# Interface swaps in a nanobody designed against an Enterobacterales immunity protein

The target was an immunity protein from Enterobacterales, or possibly one domain of it.

Target sequence: MIDFKMIFEKEKPREIVLFLSGRKENGISHPQLDGYFSMYSDNRLSNTGLIALVASMREKGDLSSNGKGGYKKGPNWKEPKFSTEKKYGIE

Starting nanobody, numbered sequentially along the chain: DVQLVESGGGLVQAGGSLRLSCAASGFTSSTYMMYWGRQAPGKGREWVSGININTGNTAYASSVKGRFTISRDNAKNTLYLQMNNLKPEDTALYYCAKAESIGGLLYDYWGQGTQVTVSS

Structure prediction before any mutation:
Amino acid sequence: MIDFKMIFEKEKPREIVLFLSGRKENGISHPQLDGYFSMYSDNRLSNTGLIALVASMREKGDLSSNGKGGYKKGPNWKEPKFSTEKKYGIE
Amino acid sequence: DVQLVESGGGLVQAGGSLRLSCAASGFTSSTYMMYWGRQAPGKGREWVSGININTGNTAYASSVKGRFTISRDNAKNTLYLQMNNLKPEDTALYYCAKAESIGGLLYDYWGQGTQVTVSS
């Protein structure tokens, strides 16, 4: 079982967005992403902050638009280290 | 197959209350979160409230906090949304969803939704 609480507690927001966008088959919608940060992040990243973060990630090629107000892997996307090391119950 | 069937929507005057239900079937112990979203006419979808299946922890969008309460009946696999002090801006199609982790991938499933209309 993936320990989302520990992921959000230990990892930086950018790395978390890389993880989620890579593990959802067709990318992640912005409402879903907001839901994750609301459920598992105590208060550091509001929806406004999340919008700014993902805009920066799109500019750098980490993410691409999925055409429906969400995000998929971009041309420079890389799996975060915590995911490749299979931390936090990640398979 | 996963099925999520929402009910309890309707027409209500501002200040009123409704309770939405979501009957869930066809899912396994892989579920880690259930949540409610909504979509108002001509607008994008909005996350409303979620519950962590393993811990019971809940979260709410700022627009509904203090007015809406998410809850779950584990024995009946039913998710609820109690909506109090409803406002015209709460008018939307409300949908129930669940998130599962299977084989290292994350999946979301959602129902067709139930309409809530709040008159002024």
């Amino acid at each position: 079982m993936i320990d989302f609480k520990m992921i959000f507690e230990k990892e930086k927001p950018r790395e978390i967005v890389l993880f989620l966008s890579g593990r959802k088959e067709n990318g992640i919608s912005h409402p879903q992403l907001d839901g994750y940060f609301s459920m598992y992040s105590d208060n550091r990243l509001s929806n406004t902050g999340l919008i700014a973060l993902v805009a920066s990630m799109r500019e750098k090629g980490d993410l691409s638009s999925n055409g429906k107000g969400g995000y998929k892997k971009g041309p420079n996307w890389k799996e975060p280290k915590f995911s490749t090391e299979k931390k936090y119950g990640i398979e | 197959d996963v099925q999520l069937v929402e009910s309890g929507g309707g027409l209500v005057q501002a200040g009123g209350s409704l309770r939405l239900s979501c009957a869930a079937s066809g899912f396994t112990s892989s579920t880690y979160m259930m949540y409610w979203g909504r979509q108002a006419p001509g607008k994008g979808r909005e996350w409303v409230s979620g519950i962590n299946i393993n811990t019971g922890n809940t979260a709410y969008a700022s627009s509904v906090k203090g007015r809406f309460t998410i809850s779950r009946d584990n024995a009946k696999n039913t998710l609820y949304l109690q909506m109090n002090n409803l406002k015209p801006e709460d008018t939307a199609l409300y949908y129930c969803a669940k998130a599962e982790s299977i084989g290292g991938l994350l999946y979301d499933y959602w129902g067709q939704g139930t309409q809530v209309t709040v008159s002024s």

All structures and outcomes below were computed, and none was confirmed by experiment.

## Round 1: Y32M/D108H

For the binder's Y32M/D108H variant, predicted affinity fell sharply relative to the starting design, which remained the incumbent. In CDR1, Y32 had rested against target F4 and Y36 and hydrogen-bonded to the latter. In CDR3, D108 had formed a salt bridge with target K24 and a hydrogen bond with target Q32. The variant could not be placed reliably, so the loss could not be traced to either swap.

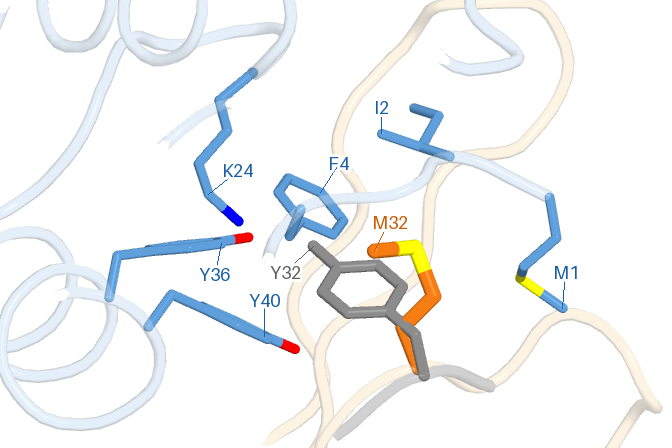
Y32M overlaid on the incumbent's pose near target F4 and Y36, with the old side chain gray, the new one orange and target residues blue. Each close-up shows one of several predicted models, with close polar atoms joined by dashes; the text follows the consensus of the predictions, so the two can differ.

## Round 2: Y32F/T58I/L106I

The Y32F/T58I/L106I variant's modelled affinity appeared far below the incumbent's, and its binding mode was uncertain. In CDR3, L106 had lain against target F4, R23 and K24, with a backbone-to-backbone hydrogen bond to R23. Isoleucine branches closer to the backbone and may have fitted poorly there. However, Y32F also removed a hydrogen-bonding hydroxyl, and T58I altered a CDR2 residue at the edge of target M39.

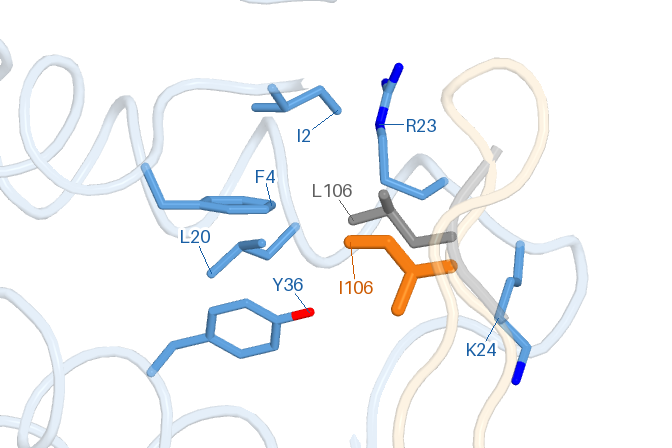
L106I beside target F4, R23 and K24.

## Round 3: I51E/G104S/L106V

With the incumbent as the baseline, I51E/G104S/L106V greatly lowered predicted affinity, leaving no dependable pose. The backbone of CDR3 residue G104 had hydrogen-bonded to target R23 and E91, possibly in a conformation best suited to glycine. Valine shortened the hydrophobic reach of position 106, while I51E introduced a charge where CDR2 had grazed target M39. Any of these could have contributed.

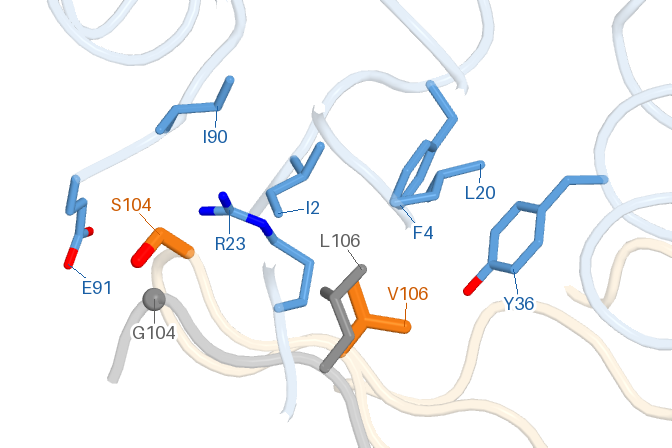
L106V and G104S near target F4, R23 and E91.

## Round 4: G50M/T58I/A59V

For G50M/T58I/A59V, computed affinity dropped steeply relative to the incumbent. All three CDR2 positions had bordered target M39: G50 and T58 only brushed it, whereas A59 sat against both it and target S38. No convincing complex emerged, perhaps because the added bulk crowded a close approach to this target helix.

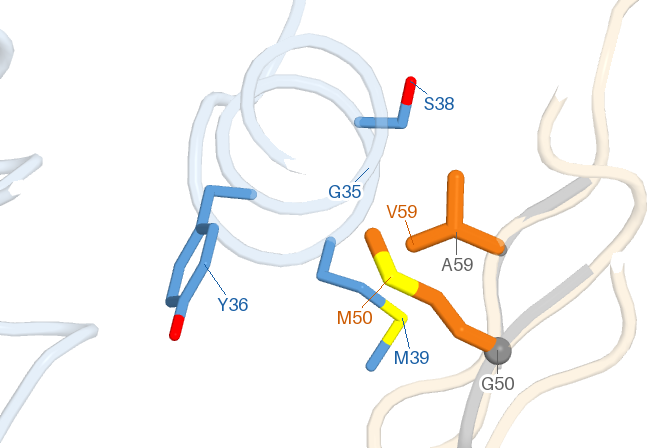
A59V and G50M superposed on the incumbent's pose beside target S38 and M39.

## Round 5: Y32L/M33L/A99I

The predicted affinity of Y32L/M33L/A99I seemed much lower than the incumbent's. Target Y36 had been flanked by binder Y32, M33 and, more loosely, CDR3 residue A99, with M33 also reaching target M39. The replacements were all hydrophobic, but their branched shapes may have fitted less well together around that ring. Their actual contacts remained unresolved.

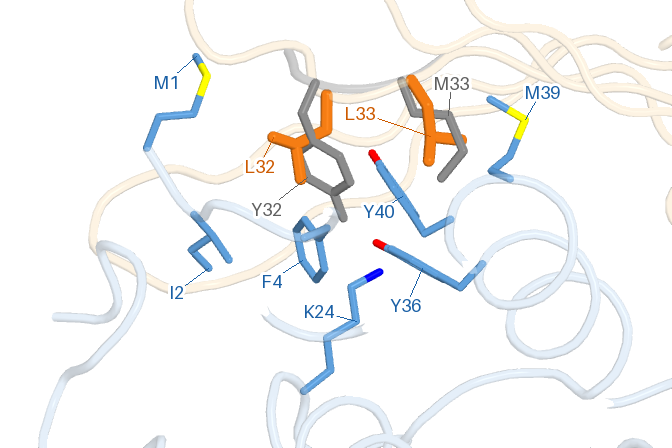
Y32L and M33L near target F4, Y36 and M39.

## Round 6: G104D/L105F

Against the incumbent, G104D/L105F strongly reduced expected affinity and gave no trustworthy placement. This stretch of CDR3 had engaged target R23 through the G104 backbone and L105 packing. Aspartate may have restricted the loop or repelled nearby target E91, although the larger ring at position 105 could also have interfered.

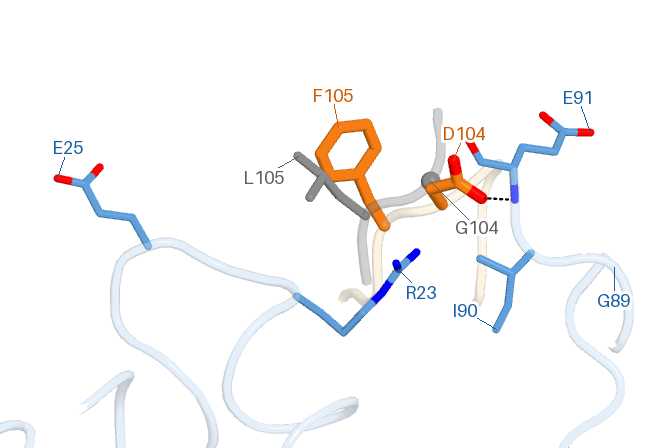
G104D and L105F beside target R23 and E91.

## Round 7: T31V/N52D/N57K

For T31V/N52D/N57K, predicted affinity rose, and the variant became the incumbent. Both CDR2 asparagines had made only marginal contact. Now D52 packed against target Y40 and hydrogen-bonded to it, while K57 hydrogen-bonded to the backbone of target M39. A carboxylate is a good acceptor for a tyrosine hydroxyl, and these gains plausibly outweighed the lost contact between binder M33 and target Y36. CDR1 position 31 had no persistent target contact before or after.

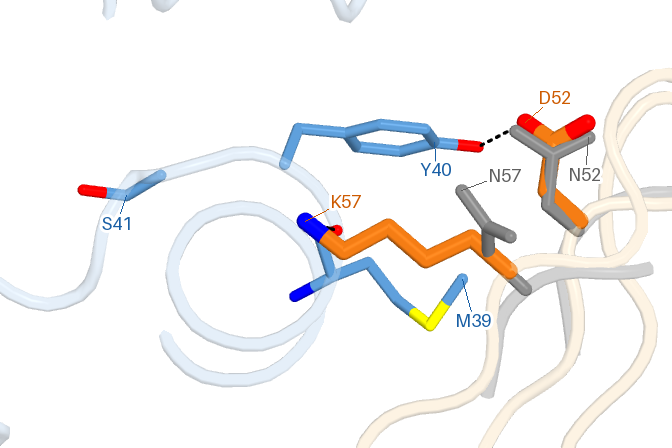
N52D and N57K beside target M39 and Y40.

## Round 8: D52L/N54F

The D52L/N54F variant's computed affinity appeared far lower than the new incumbent's. L52 lay against target M39 and Y40 but could not reproduce the hydrogen bond to Y40. Also in CDR2, N54 had touched target M1, whereas F54 found no stable partner. Hydrophobic packing was apparently a poor substitute for these polar residues, though the two effects were not separated.

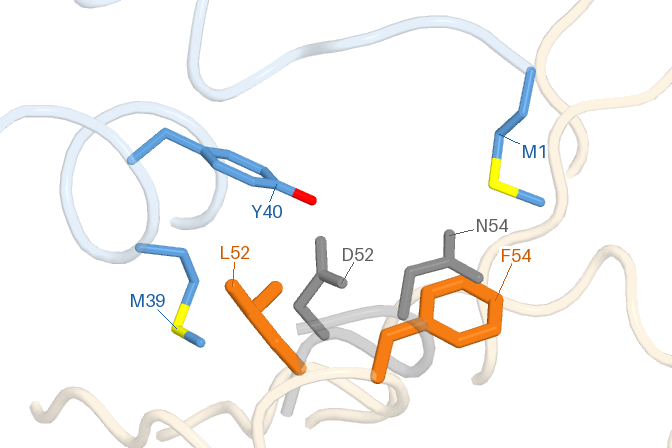
D52L and N54F near target M1, M39 and Y40.

## Round 9: Y32M/D52W

Relative to the incumbent, Y32M/D52W cut predicted affinity severely, and no credible pose was found. The swaps replaced the binder side chains that had hydrogen-bonded to target Y36 and Y40, which lie about a helical turn apart. Tryptophan may also have been too large for the space that aspartate had occupied.

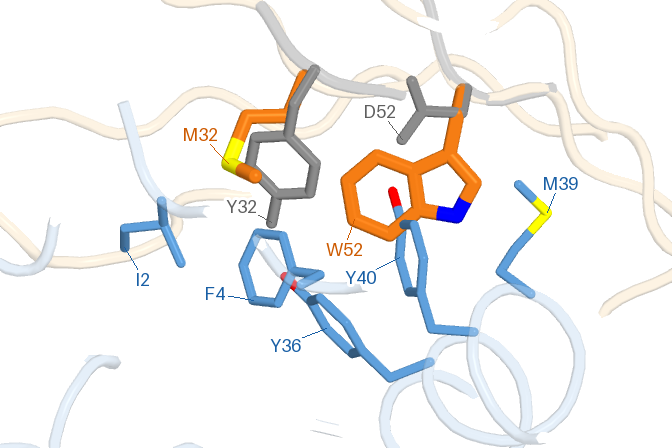
D52W and Y32M overlaid on the incumbent's pose near target F4, Y36 and Y40.

## Round 10: N54F/L105T

For N54F/L105T, modelled affinity fell below that of the incumbent. This time F54 retained the contact with target M1. T105 leaned on target K24 instead of R23, and neighbouring binder L106 lost both its backbone hydrogen bond to R23 and its packing with K24. This disturbance of CDR3 offered a plausible explanation, without excluding a cost from F54.

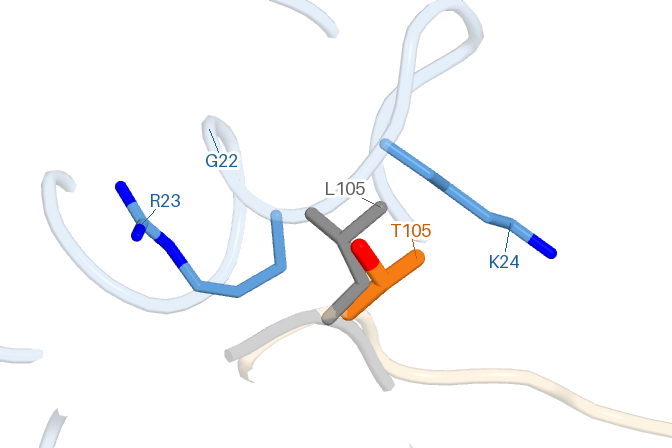
L105T beside target R23 and K24.

## Round 11: A59Y/G104Y/L106W

The expected affinity of A59Y/G104Y/L106W seemed far weaker than the incumbent's. Large aromatics replaced the alanine facing target S38 and M39, the glycine bonded to target R23, and the leucine nestled among target F4, R23, K24 and Y36. Crowding was a reasonable inference, but the complex was too uncertain to show it.

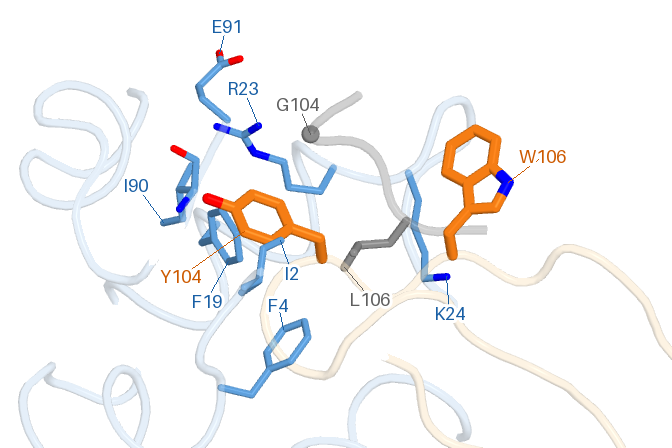
L106W and G104Y superposed on the incumbent's pose near target F4, R23 and E91.

## Round 12: Y32D/D52G/L106E

Compared with the incumbent, Y32D/D52G/L106E greatly lowered computed affinity, with no well-defined binding mode. Carboxylates replaced two side chains that had covered target F4, where burying charge would probably be costly. Glycine at position 52 also removed the side chain that had engaged target Y40.

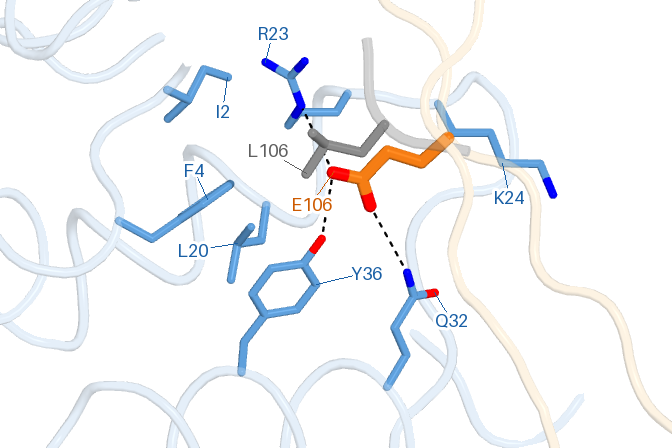
L106E among target F4, R23, K24 and Y36.

## Round 13: Y32M/E100V

For Y32M/E100V, predicted affinity rose above the incumbent's, and both swaps were carried forward. M32 kept the packing against target F4 but gave up the contacts with target Y36. Elsewhere, binder M33 regained target Y36, and the G104 backbone again bonded to target E91. CDR3 position 100 made no lasting target contact as either residue, so any contribution was probably indirect. Y32M had also featured in rounds 1 and 9, suggesting that the accompanying swaps mattered.

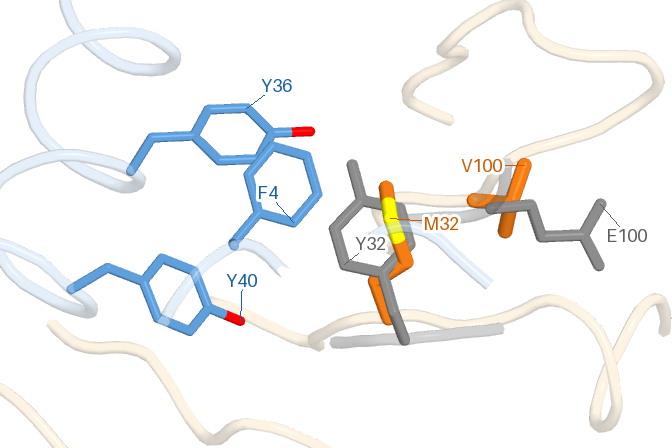
Y32M and E100V with target F4, Y36 and Y40.

## Round 14: S101E/G103K

The S101E/G103K variant's modelled affinity appeared about equal to that of the incumbent, which was retained. In CDR3, E101 settled against target I2, which serine had only skimmed, while K103 stayed as peripheral to target E91 as glycine had been. Binder M32 gained contact with target Y36, but G104 lost its bond to target E91, so the changes may have cancelled.

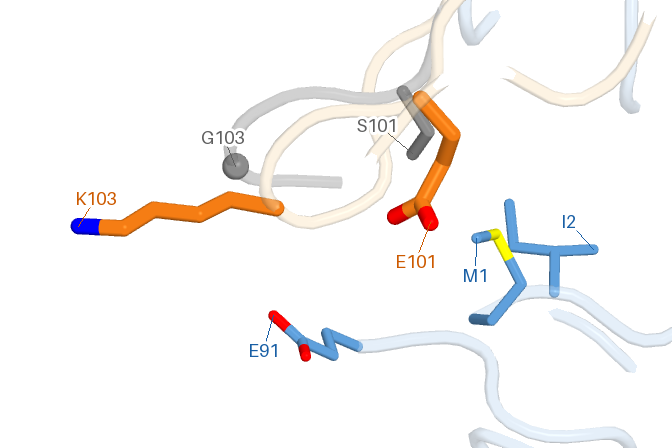
S101E and G103K near target I2 and E91.

## Round 15: A99V/G103K/D108H

With the incumbent as the baseline, A99V/G103K/D108H raised predicted affinity, and all three swaps were adopted. H108 gave up aspartate's salt bridge to target K24 and hydrogen bond to target Q32. It still lay against Q32, however, and now both packed with and hydrogen-bonded to target Y36, as a polar ring can. V99 and K103 remained marginal to target Y36 and E91, respectively.

Binder M32 gained target I2, L106 exchanged target K24 for Y36, and G104 lost its backbone bonds to the target. Fuller engagement of Y36 may have explained the gain, although no swap was isolated. The binder now carried the pair that had fared badly in round 1, pointing to a strong dependence on the surrounding sequence.

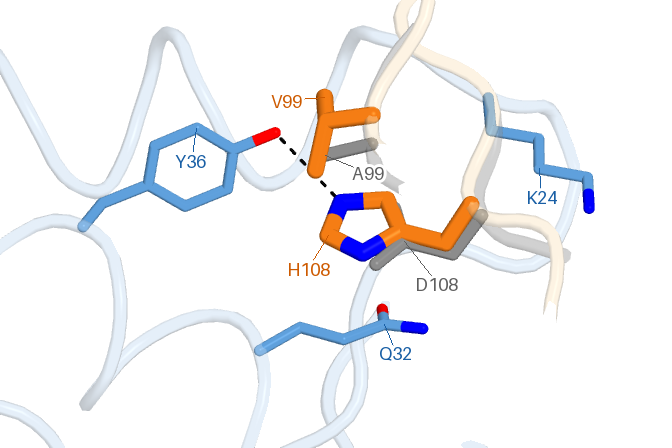
D108H and A99V near target K24, Q32 and Y36.

## Round 16: S29R/L106F/H108A

For S29R/L106F/H108A, computed affinity dropped far below the incumbent's, and the pose became unreliable. Alanine removed the ring that had engaged target Q32 and Y36, while phenylalanine may have overfilled leucine's site among target F4, R23 and Y36. S29, in CDR1, had made no consistent contact.

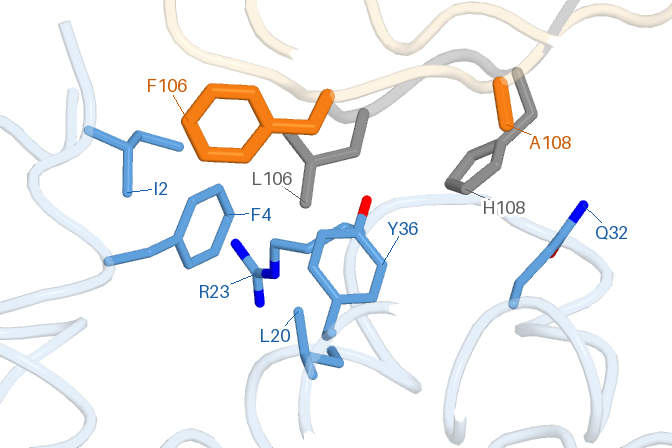
L106F and H108A overlaid on the incumbent's pose near target F4, R23, Q32 and Y36.

## Round 17: K103L/L106G

The predicted affinity of K103L/L106G seemed much lower than the incumbent's, with no clear docking arrangement. K103 had scarcely reached target E91, which made L106G the likelier cause. Glycine removed the side chain lying between target F4, R23 and Y36 and may have loosened the loop.

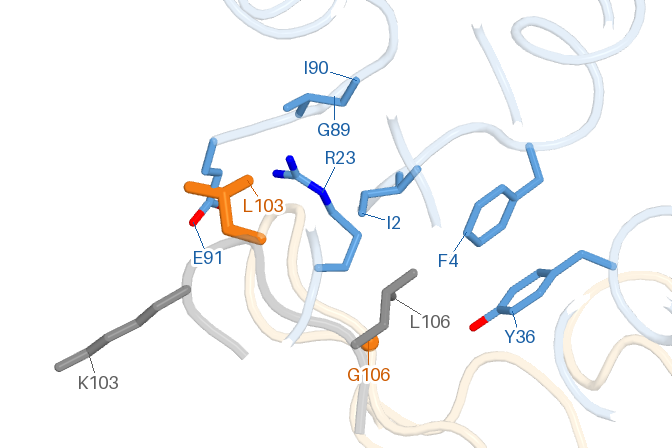
L106G and K103L superposed on the incumbent's pose near target F4, R23, Y36 and E91.

## Round 18: M32Y/V99I/H108D

M32Y/V99I/H108D kept expected affinity near baseline, and the incumbent stood. D108 recovered its polar links to target K24 and Q32, Y32 added a hydrogen bond to the backbone of target I2, and I99 packed against target Y36. Binder positions 33, 106 and 108 all lost Y36, while M33, G104 and L106 regained target M39, R23 and K24, respectively. The two contact networks seemed comparably favorable.

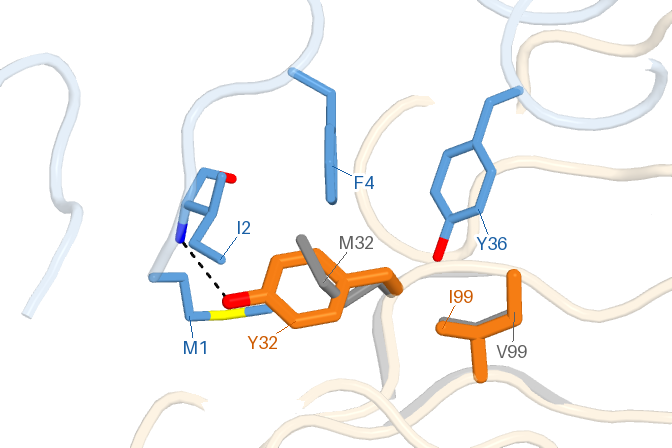
M32Y and V99I near target M1, I2, F4 and Y36.

## The combined design: T31V/Y32M/N52D/N57K/A99V/E100V/G103K/D108H

The best design arose in round 15 and included the swaps from rounds 7 and 13. Its predicted affinity was far above that of the start, and its interface was modelled with confidence.

Final sequence: DVQLVESGGGLVQAGGSLRLSCAASGFTSSVMMMYWGRQAPGKGREWVSGIDINTGKTAYASSVKGRFTISRDNAKNTLYLQMNNLKPEDTALYYCAKVVSIKGLLYHYWGQGTQVTVSS

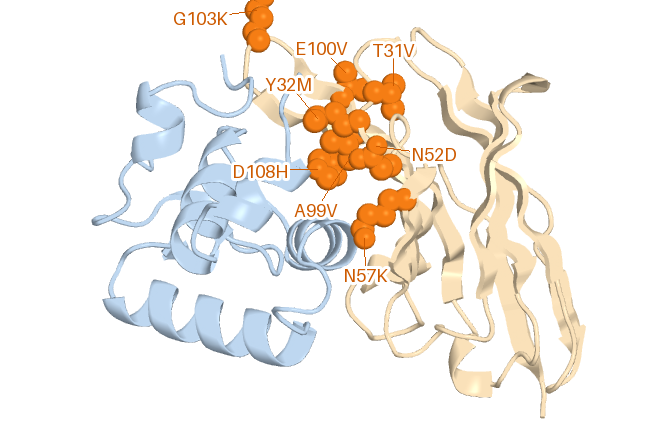
The whole final complex, with the target pale blue, the binder pale orange and side chains that differ from the start as orange spheres.

The predictions favored medium-sized hydrophobic side chains around target F4, R23 and Y36. Binder L106 contacted all three and hydrogen-bonded to the R23 backbone, with L105 alongside on R23. M32 covered target M1, I2 and F4, and M33 met target Y36 and Y40. Framework W47 lay across target P31, G35, S38 and M39, with the small A59 also on M39.

Polar partners were favored at binder D52, an acceptor for target Y40, and K57, which ended in a salt bridge with target D42. H108 suited target Q32 and Y36, although aspartate served about as well when accompanied by Y32 and I99.

The predictions disfavored every variant that replaced L106, L105, G104 or D52, as well as those that enlarged A59 beside the target's M39 helix. Because swaps always came in groups, these cautions apply most firmly to the combinations tried.